The target is a bacterial protein of the nuclear transport factor 2 family.

Target sequence: MSLSIQHQLSDKNESEQCAILSDILNRLFIGDIAVETLFRADYQQNTDGKTLDLVDFKQHVSFLRQHVSKIQFNVVDVCLHENRLGERHFVTITHLDQTESQLEVYMFIRFRDQKIESTHEVTRLISGNIIDRELASAVA

Starting binder, an 81-residue miniprotein: MSDEESDEEELAAEFSESQMESMEENHRLFAELLQEAEESGGDPEVVRRLRRIVNAFFRFFYPQYRRFRRRRRRRRRRRRR

Here is the predicted structure of the unmutated complex.
Amino acid sequence: MSLSIQHQLSDKNESEQCAILSDILNRLFIGDIAVETLFRADYQQNTDGKTLDLVDFKQHVSFLRQHVSKIQFNVVDVCLHENRLGERHFVTITHLDQTESQLEVYMFIRFRDQKIESTHEVTRLISGNIIDRELASAVA
Amino acid sequence: MSDEESDEEELAAEFSESQMESMEENHRLFAELLQEAEESGGDPEVVRRLRRIVNAFFRFFYPQYRRFRRRRRRRRRRRRR
Repeated sequence: MSLSIQHQLSDKNESEQCAILSDILNRLFIGDIAVETLFRADYQQNTDGKTLDLVDFKQHVSFLRQHVSKIQFNVVDVCLHENRLGERHFVTITHLDQTESQLEVYMFIRFRDQKIESTHEVTRLISGNIIDRELASAVA
Repeated sequence: MSDEESDEEELAAEFSESQMESMEENHRLFAELLQEAEESGGDPEVVRRLRRIVNAFFRFFYPQYRRFRRRRRRRRRRRRR
């Protein structure tokens, strides 16, 4: 049962929108949400200057699932305006050896026909191993 | 004086040109959305939320972004000679 992100955020306060978007991201990365229900087939992503299409994004999500013990998203700022969503979130990565890394992400999303058409994101490492910044856009 | 410029060069070298261009584009996207919200007589809540995001970006990325712009201007002047 998937409603568009825009519908799920409608008529919610900021705290609720952050919680909803965090939940969507968390469930997306553990495989509880089919990517095609939220993303357009012609989806394009730019992360720190690297361009990924929908196939690349699905491989990225699969790669993360296989290489970390836990990945958790926490959205702290969110603003939906018409067909655009600006948000800032933290990603906490728990490795198999239980060490943690944290990234901050600034994500700009465009929707078309109630699905994600594109994202543009920049990331910075807050704590942990510098190589973990590359996990933000890793494919296979 | 030269120490400050050397420190700025060293910090900028932590990010590739592609990464800095991406930061510049990301800033522009958020800033344009903020401007649209302000000009449309938009919901003060939308404006406040966008301003908070832009301010957070500004605190971290602006020093690197400013140094990148300085380097790009110097490179363009040299190439046009």

The site lies mostly on the target's strands, with Tyr106, Phe108, His120 and Val122 at its center. Target Cys79 and His81 extend this surface, while Glu14, Asp77, Arg84 and Arg88 add charge. The binder covers it with two helices.

All structures and binding outcomes here come from computation rather than experiment. Each step mutates the reference, meaning the best design so far. Residues belong to the binder unless marked as the target's.

## Step 1: positions 19, 29, 30, 46

The predicted effect of Gln19Tyr, Leu29Tyr, Phe30Leu and Val46Ile is that binding gets much weaker. Phe30, on the first helix, rests against target Gly86, Tyr106, Met107 and Phe108, whereas the smaller leucine reaches only Phe108. Tyr29 also loses target His120. Thinner central packing probably outweighs Tyr19's new hydrogen bond to the target's Thr123 backbone.

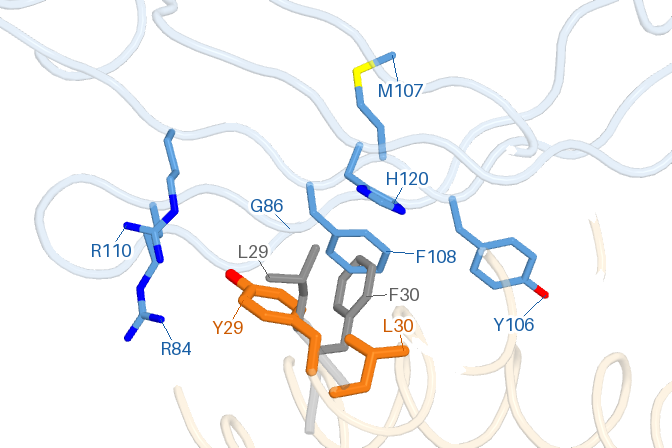
Phe30Leu and Leu29Tyr, with old side chains gray, new ones orange, and target residues including Tyr106, Phe108 and His120 blue. The close-ups each come from a single predicted structure, whose polar contacts are dashed; the description keeps to bonds found in a majority of the models.

## Step 2: positions 29, 33, 49, 50

The variant with Leu29Ile, Leu33Gln, Arg49Trp and Leu50Phe is expected to associate far less readily than the reference. Originally, Leu33 covers target His81, Arg84 and Phe108, while Arg49 and Leu50 meet target Cys79 from the second helix. The variant cannot be placed reliably, so crowding by the new rings is only a possibility.

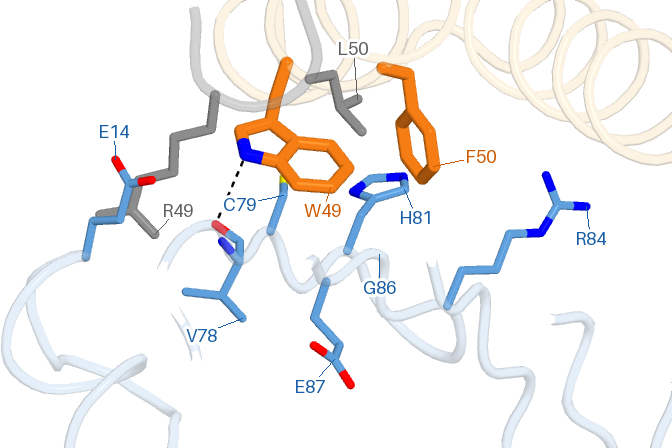
Arg49Trp and Leu50Phe with target Glu14, Cys79 and His81.

## Step 3: positions 19, 29, 49

With Gln19Asn, Leu29Ile and Arg49Asn, the binder is modelled as a much looser partner. No dependable complex emerges. Asparagine may be too short to replace Arg49, which lies along target Glu14 and hydrogen-bonds to target Gln17, though Leu29Ile could also contribute.

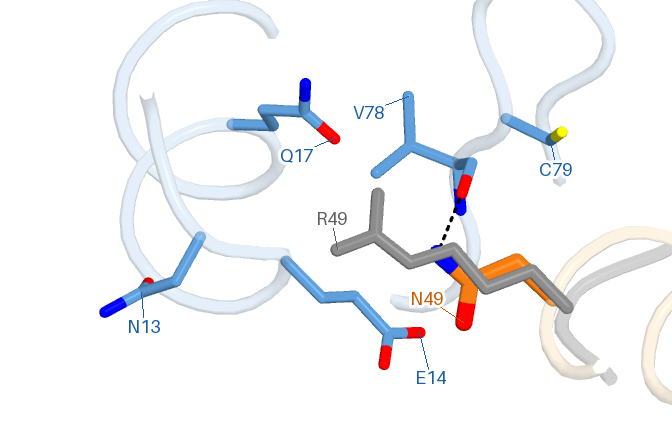
Arg49Asn with target Glu14, Gln17 and Cys79.

## Step 4: positions 22, 25, 29

When Ser22Gly, Glu25Asp and Leu29Ile enter the reference, predicted binding is greatly weakened. Gly22 gives up hydrogen bonds to target Asn46 and Gly49, Asp25 falls short of target His120, and Ile29 loses target Phe108. Each replacement also favors helices less, which may unsettle the first helix.

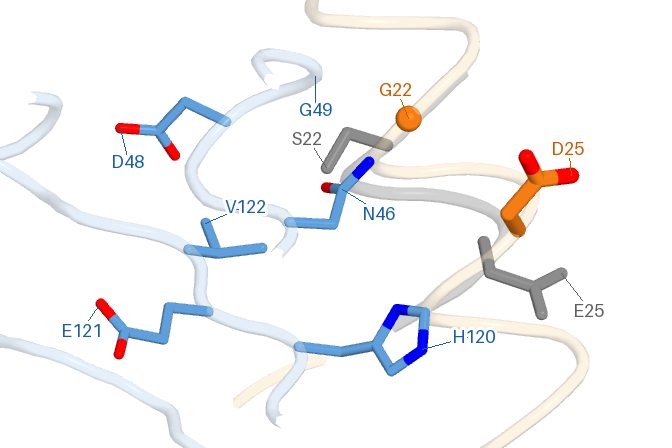
Ser22Gly and Glu25Asp with target Asn46, Gly49 and His120.

## Step 5: positions 22, 29, 30, 36

For Ser22Gln, Leu29Met, Phe30Lys and Glu36Leu, the computed verdict is strongly unfavorable. Lys30 keeps none of phenylalanine's packing, plausibly because a charge suits that nonpolar patch poorly. Leu36 cannot retain the salt bridge to target Arg84, and the unchanged Asn26 loses its hydrogen bonds.

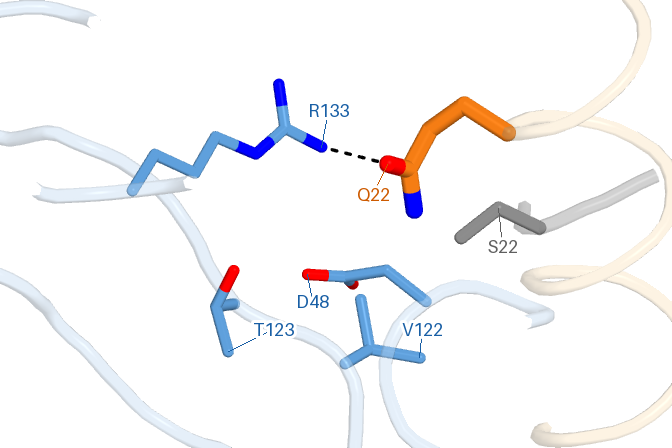
Ser22Gln with target Asp48 and Arg133, the old binder overlaid on the new pose.

## Step 6: positions 25, 50, 57

The expected effect of Glu25Gln, Leu50Val and Phe57Asp is weaker binding. Gln25 and Val50 keep their partners. Asp57, on the second helix, still touches target Tyr106 but loses the backbone hydrogen bond to it and the contact with target Val122. Placing a carboxylate against an aromatic ring may be the cost.

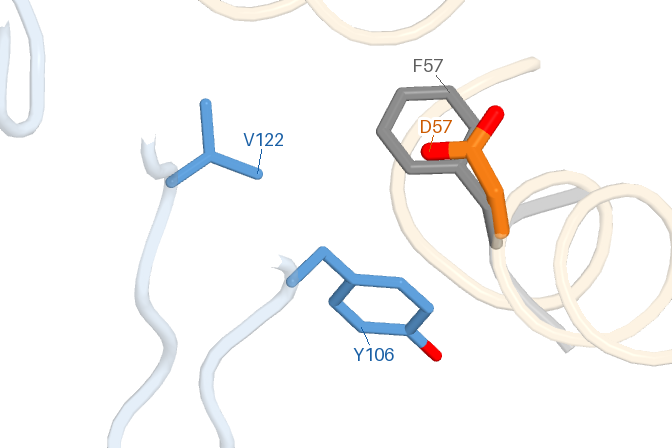
Phe57Asp with target Tyr106 and Val122.

## Step 7: positions 24, 37, 57

The variant with Glu24Ala, Ala37Met and Phe57His is predicted to associate more readily, and becomes the reference. Ala37 only grazes target His81, while the longer methionine settles against it, a plausible source of the gain. His57 sheds the same contacts as Asp57 but offers target Tyr106 a largely uncharged ring. Position 24 stays off the interface. No mutation's share is isolated.

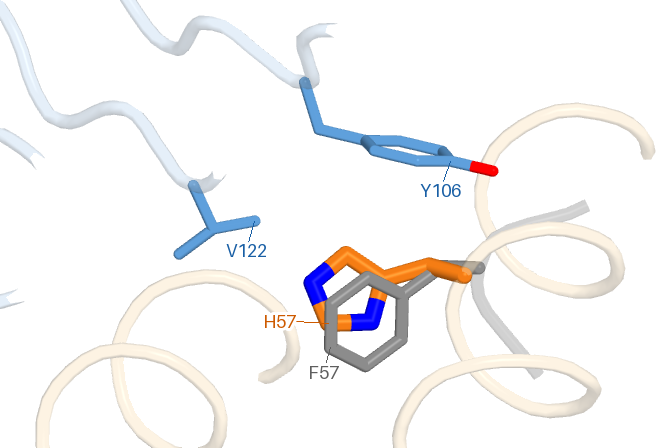
Phe57His with target Tyr106 and Val122.

## Step 8: positions 22, 37, 46, 49

With Ser22Asn, Met37Tyr, Val46Phe and Arg49Phe, the target is expected to find the binder a far looser partner. In the reference, Arg49 forms a salt bridge with target Glu14 and hydrogen-bonds to target Gln17 and Val78, which a phenyl ring cannot do. Added bulk near target Cys79 and His81 may also hurt, but the variant's placement is uncertain.

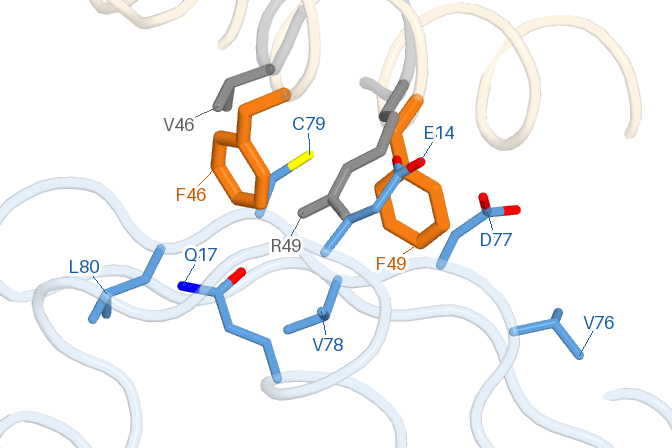
Arg49Phe and Val46Phe overlaid on the earlier pose, with target Glu14, Gln17 and Cys79.

## Step 9: positions 18, 19, 30, 36

Introducing Ser18Thr, Gln19Pro, Phe30Thr and Glu36Asp sharply weakens modelled binding. Thr30 merely brushes target Phe108, again leaving the central patch uncovered. Asp36 preserves the salt bridge to target Arg84, so the missing ring and a proline within the first helix are likelier causes.

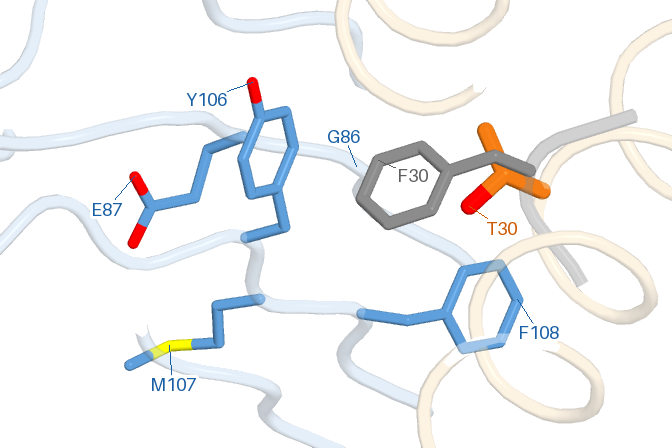
Phe30Thr with target Gly86, Tyr106, Met107 and Phe108.

## Step 10: positions 36, 45, 56

For Glu36Arg, Glu45Asp and Ala56Trp, the predicted verdict is unfavorable. Arg36 puts a positive charge beside target Arg84, probably turning attraction into repulsion. Asp45 escapes the like charge of target Glu14, and Trp56 meets target Tyr106 as alanine does, without adding partners.

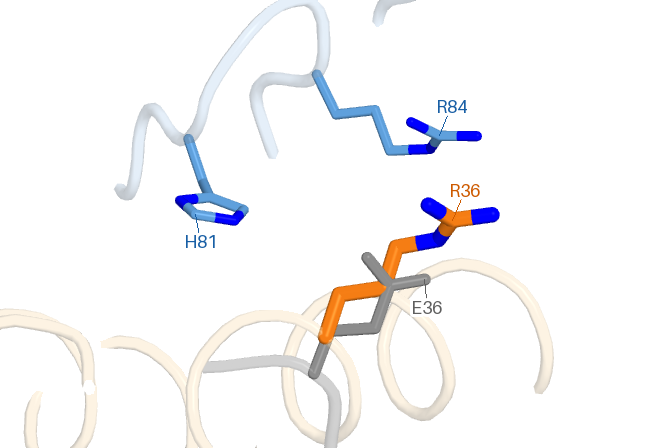
Glu36Arg with target His81 and Arg84.

## Step 11: positions 19, 26, 33, 49

The computed effect of Gln19Lys, Asn26Lys, Leu33Tyr and Arg49Asn is much weaker binding. Asn26 sits close enough to hydrogen-bond with the target backbone at Tyr106 and His120, where a long, charged lysine may fit badly. Arg49's charge also disappears. Without a trustworthy structure, the cause remains open.

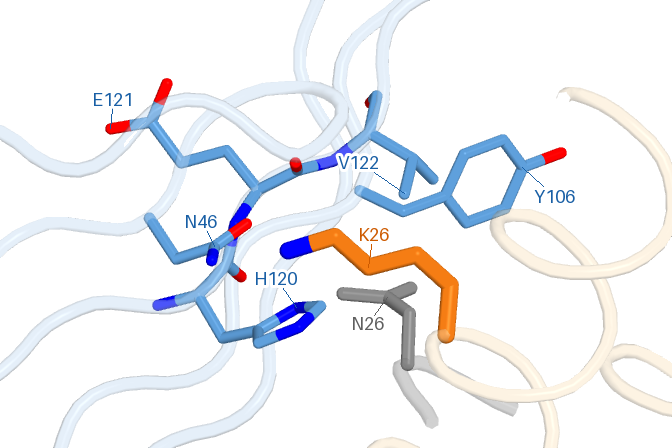
Asn26Lys overlaid on the earlier pose, with target Tyr106, His120 and Val122.

## Step 12: positions 14, 15, 45

The binder carrying Glu14Asp, Phe15Trp and Glu45Tyr is predicted to associate about as readily as the reference, which stays. Trp15, in a loop, loses phenylalanine's contact with target Arg133, and Tyr45 removes a like charge near target Glu14. None of the new residues holds a contact, suggesting that these positions are peripheral.

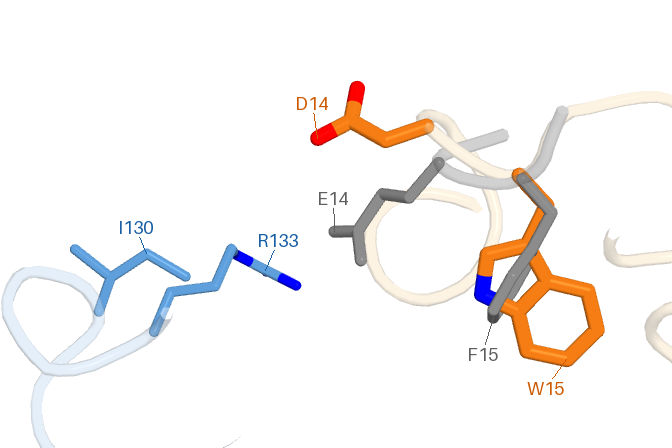
Binder mutations Phe15Trp and Glu14Asp with target Ile130 and Arg133.

## Step 13: positions 22, 29, 33, 63

Given Ser22Ala, Leu29Asp, Leu33Asn and Pro63Asp, the binder is modelled as a far looser partner, with no reliable placement. Both leucines normally cover target Phe108, and short polar side chains probably serve that ring poorly. Pro63 has no lasting contact to lose.

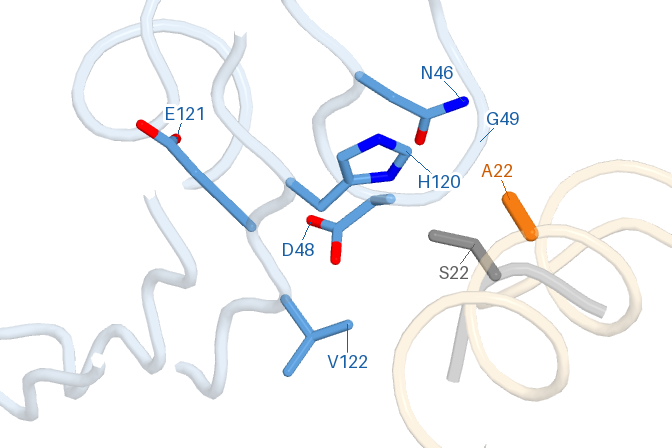
Ser22Ala with target Asn46, Asp48 and Gly49.

## Step 14: positions 29, 33, 45, 52

When Leu29Phe, Leu33Pro, Glu45Gly and Arg52Leu are introduced, predicted binding falls steeply. The bound arrangement is unresolved, but proline could distort the first helix where it meets target Phe108. Leu52 also cannot replace arginine's salt bridge to target Asp77.

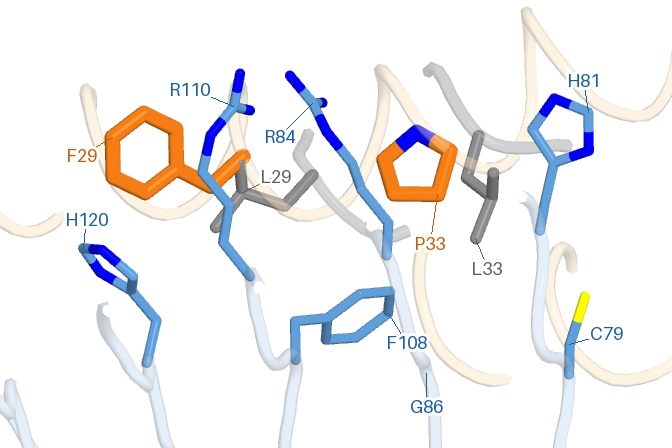
Leu29Phe and Leu33Pro with target His81, Phe108 and His120.

## Step 15: positions 18, 22, 49

For Ser18Arg, Ser22Ala and Arg49Lys, the computed verdict is neutral, and the reference stands. Arg18 makes fuller contact with target Gly49. Ala22 loses serine's hydrogen bonds but still touches target Asp48. Lys49 keeps target Glu14 and Gln17 as partners without the salt bridge. The lost polar contacts appear dispensable or compensated.

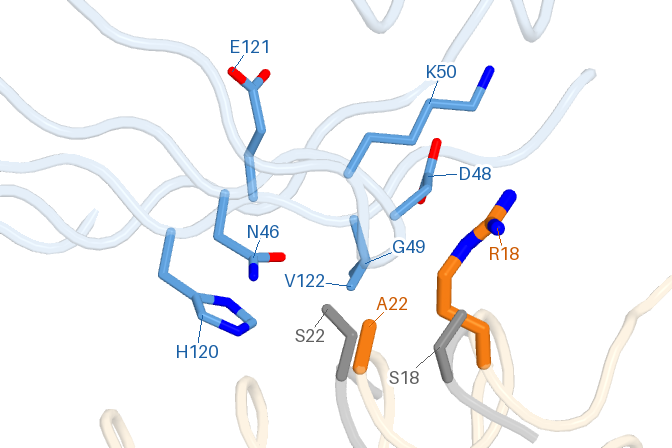
Ser22Ala and Ser18Arg with target Asn46, Asp48 and Gly49.

## Step 16: positions 26, 49, 61

Asn26Leu, Arg49Lys and Phe61Ala are expected to leave binding about the same, and are not kept. Leu26 trades hydrogen bonding for nonpolar contact with target Tyr106, His120 and Val122. Lys49 still meets target Glu14, while Ala61 lets go of target Tyr106 and Val122. Leucine's fit, and Met23's renewed contact with target Val122, may offset the losses.

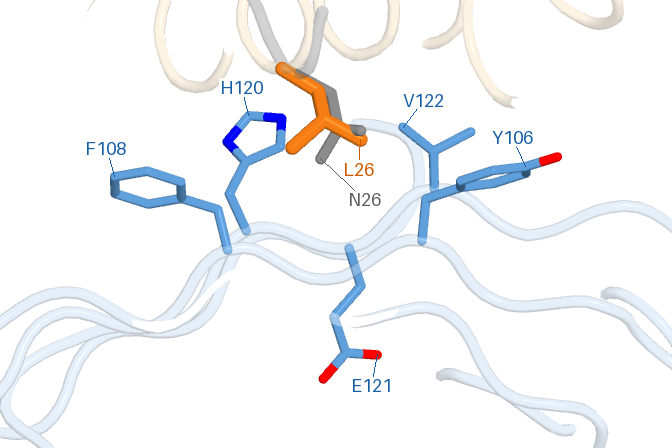
Asn26Leu with target Tyr106, His120 and Val122.

## Step 17: positions 12, 18, 56, 59

The variant with Ala12Arg, Ser18Arg, Ala56Leu and Arg59Asn is predicted to associate more readily, and becomes the reference. Leu56 spans target Tyr106 and Arg88, where the previous reference's alanine reaches only Tyr106. Arg18 leans on target Gly49, Met23 and Phe60 pick up target Val122, and positions 12 and 59 remain off the interface. Since Arg18 also appears in a neutral variant, Leu56 is the likelier contributor, though it is not tested alone.

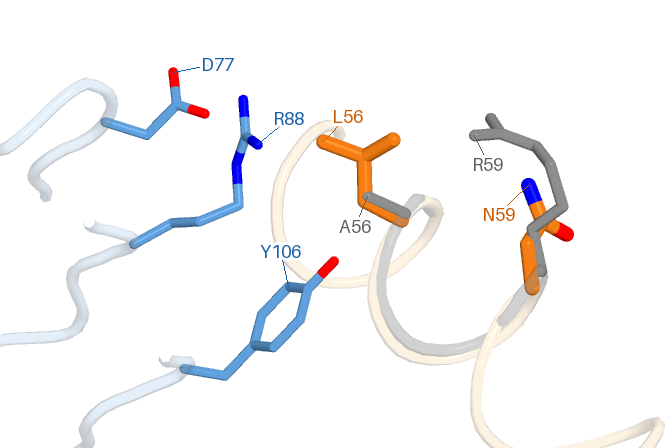
Ala56Leu and Arg59Asn with target Asp77, Arg88 and Tyr106.

## The resulting design

The best design by prediction combines Glu24Ala, Ala37Met and Phe57His with Ala12Arg, Ser18Arg, Ala56Leu and Arg59Asn.

Final sequence: MSDEESDEEELRAEFSERQMESMAENHRLFAELLQEMEESGGDPEVVRRLRRIVNLHFNFFYPQYRRFRRRRRRRRRRRRR

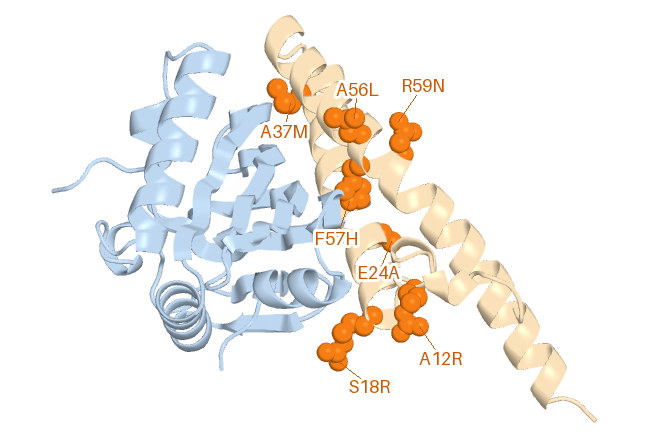
The whole final complex, target pale blue and binder pale orange, with side chains that differ from the start as orange spheres.

## What this target wants

The predictions favor a nonpolar face on the first helix, with Leu29, Phe30 and Leu33 gathered around target Phe108. Every variant altering one of them fares far worse, although always alongside other mutations. Beside this core, they favor medium-sized nonpolar side chains: Met37 against target Cys79 and His81, and Leu56 against target Arg88 and Tyr106.

At the edges, they favor complementary charge: an acid at 36 for target Arg84, a long basic residue at 49 for target Glu14, and, less certainly, Arg52 for target Asp77. Position 22 appears to accept serine or alanine, 26 asparagine or leucine, and 57 phenylalanine or histidine.

The predictions argue against charged residues at 26, 29, 30 or 57, arginine at 36, clustered aromatic rings near target Cys79, and proline or glycine within the first helix.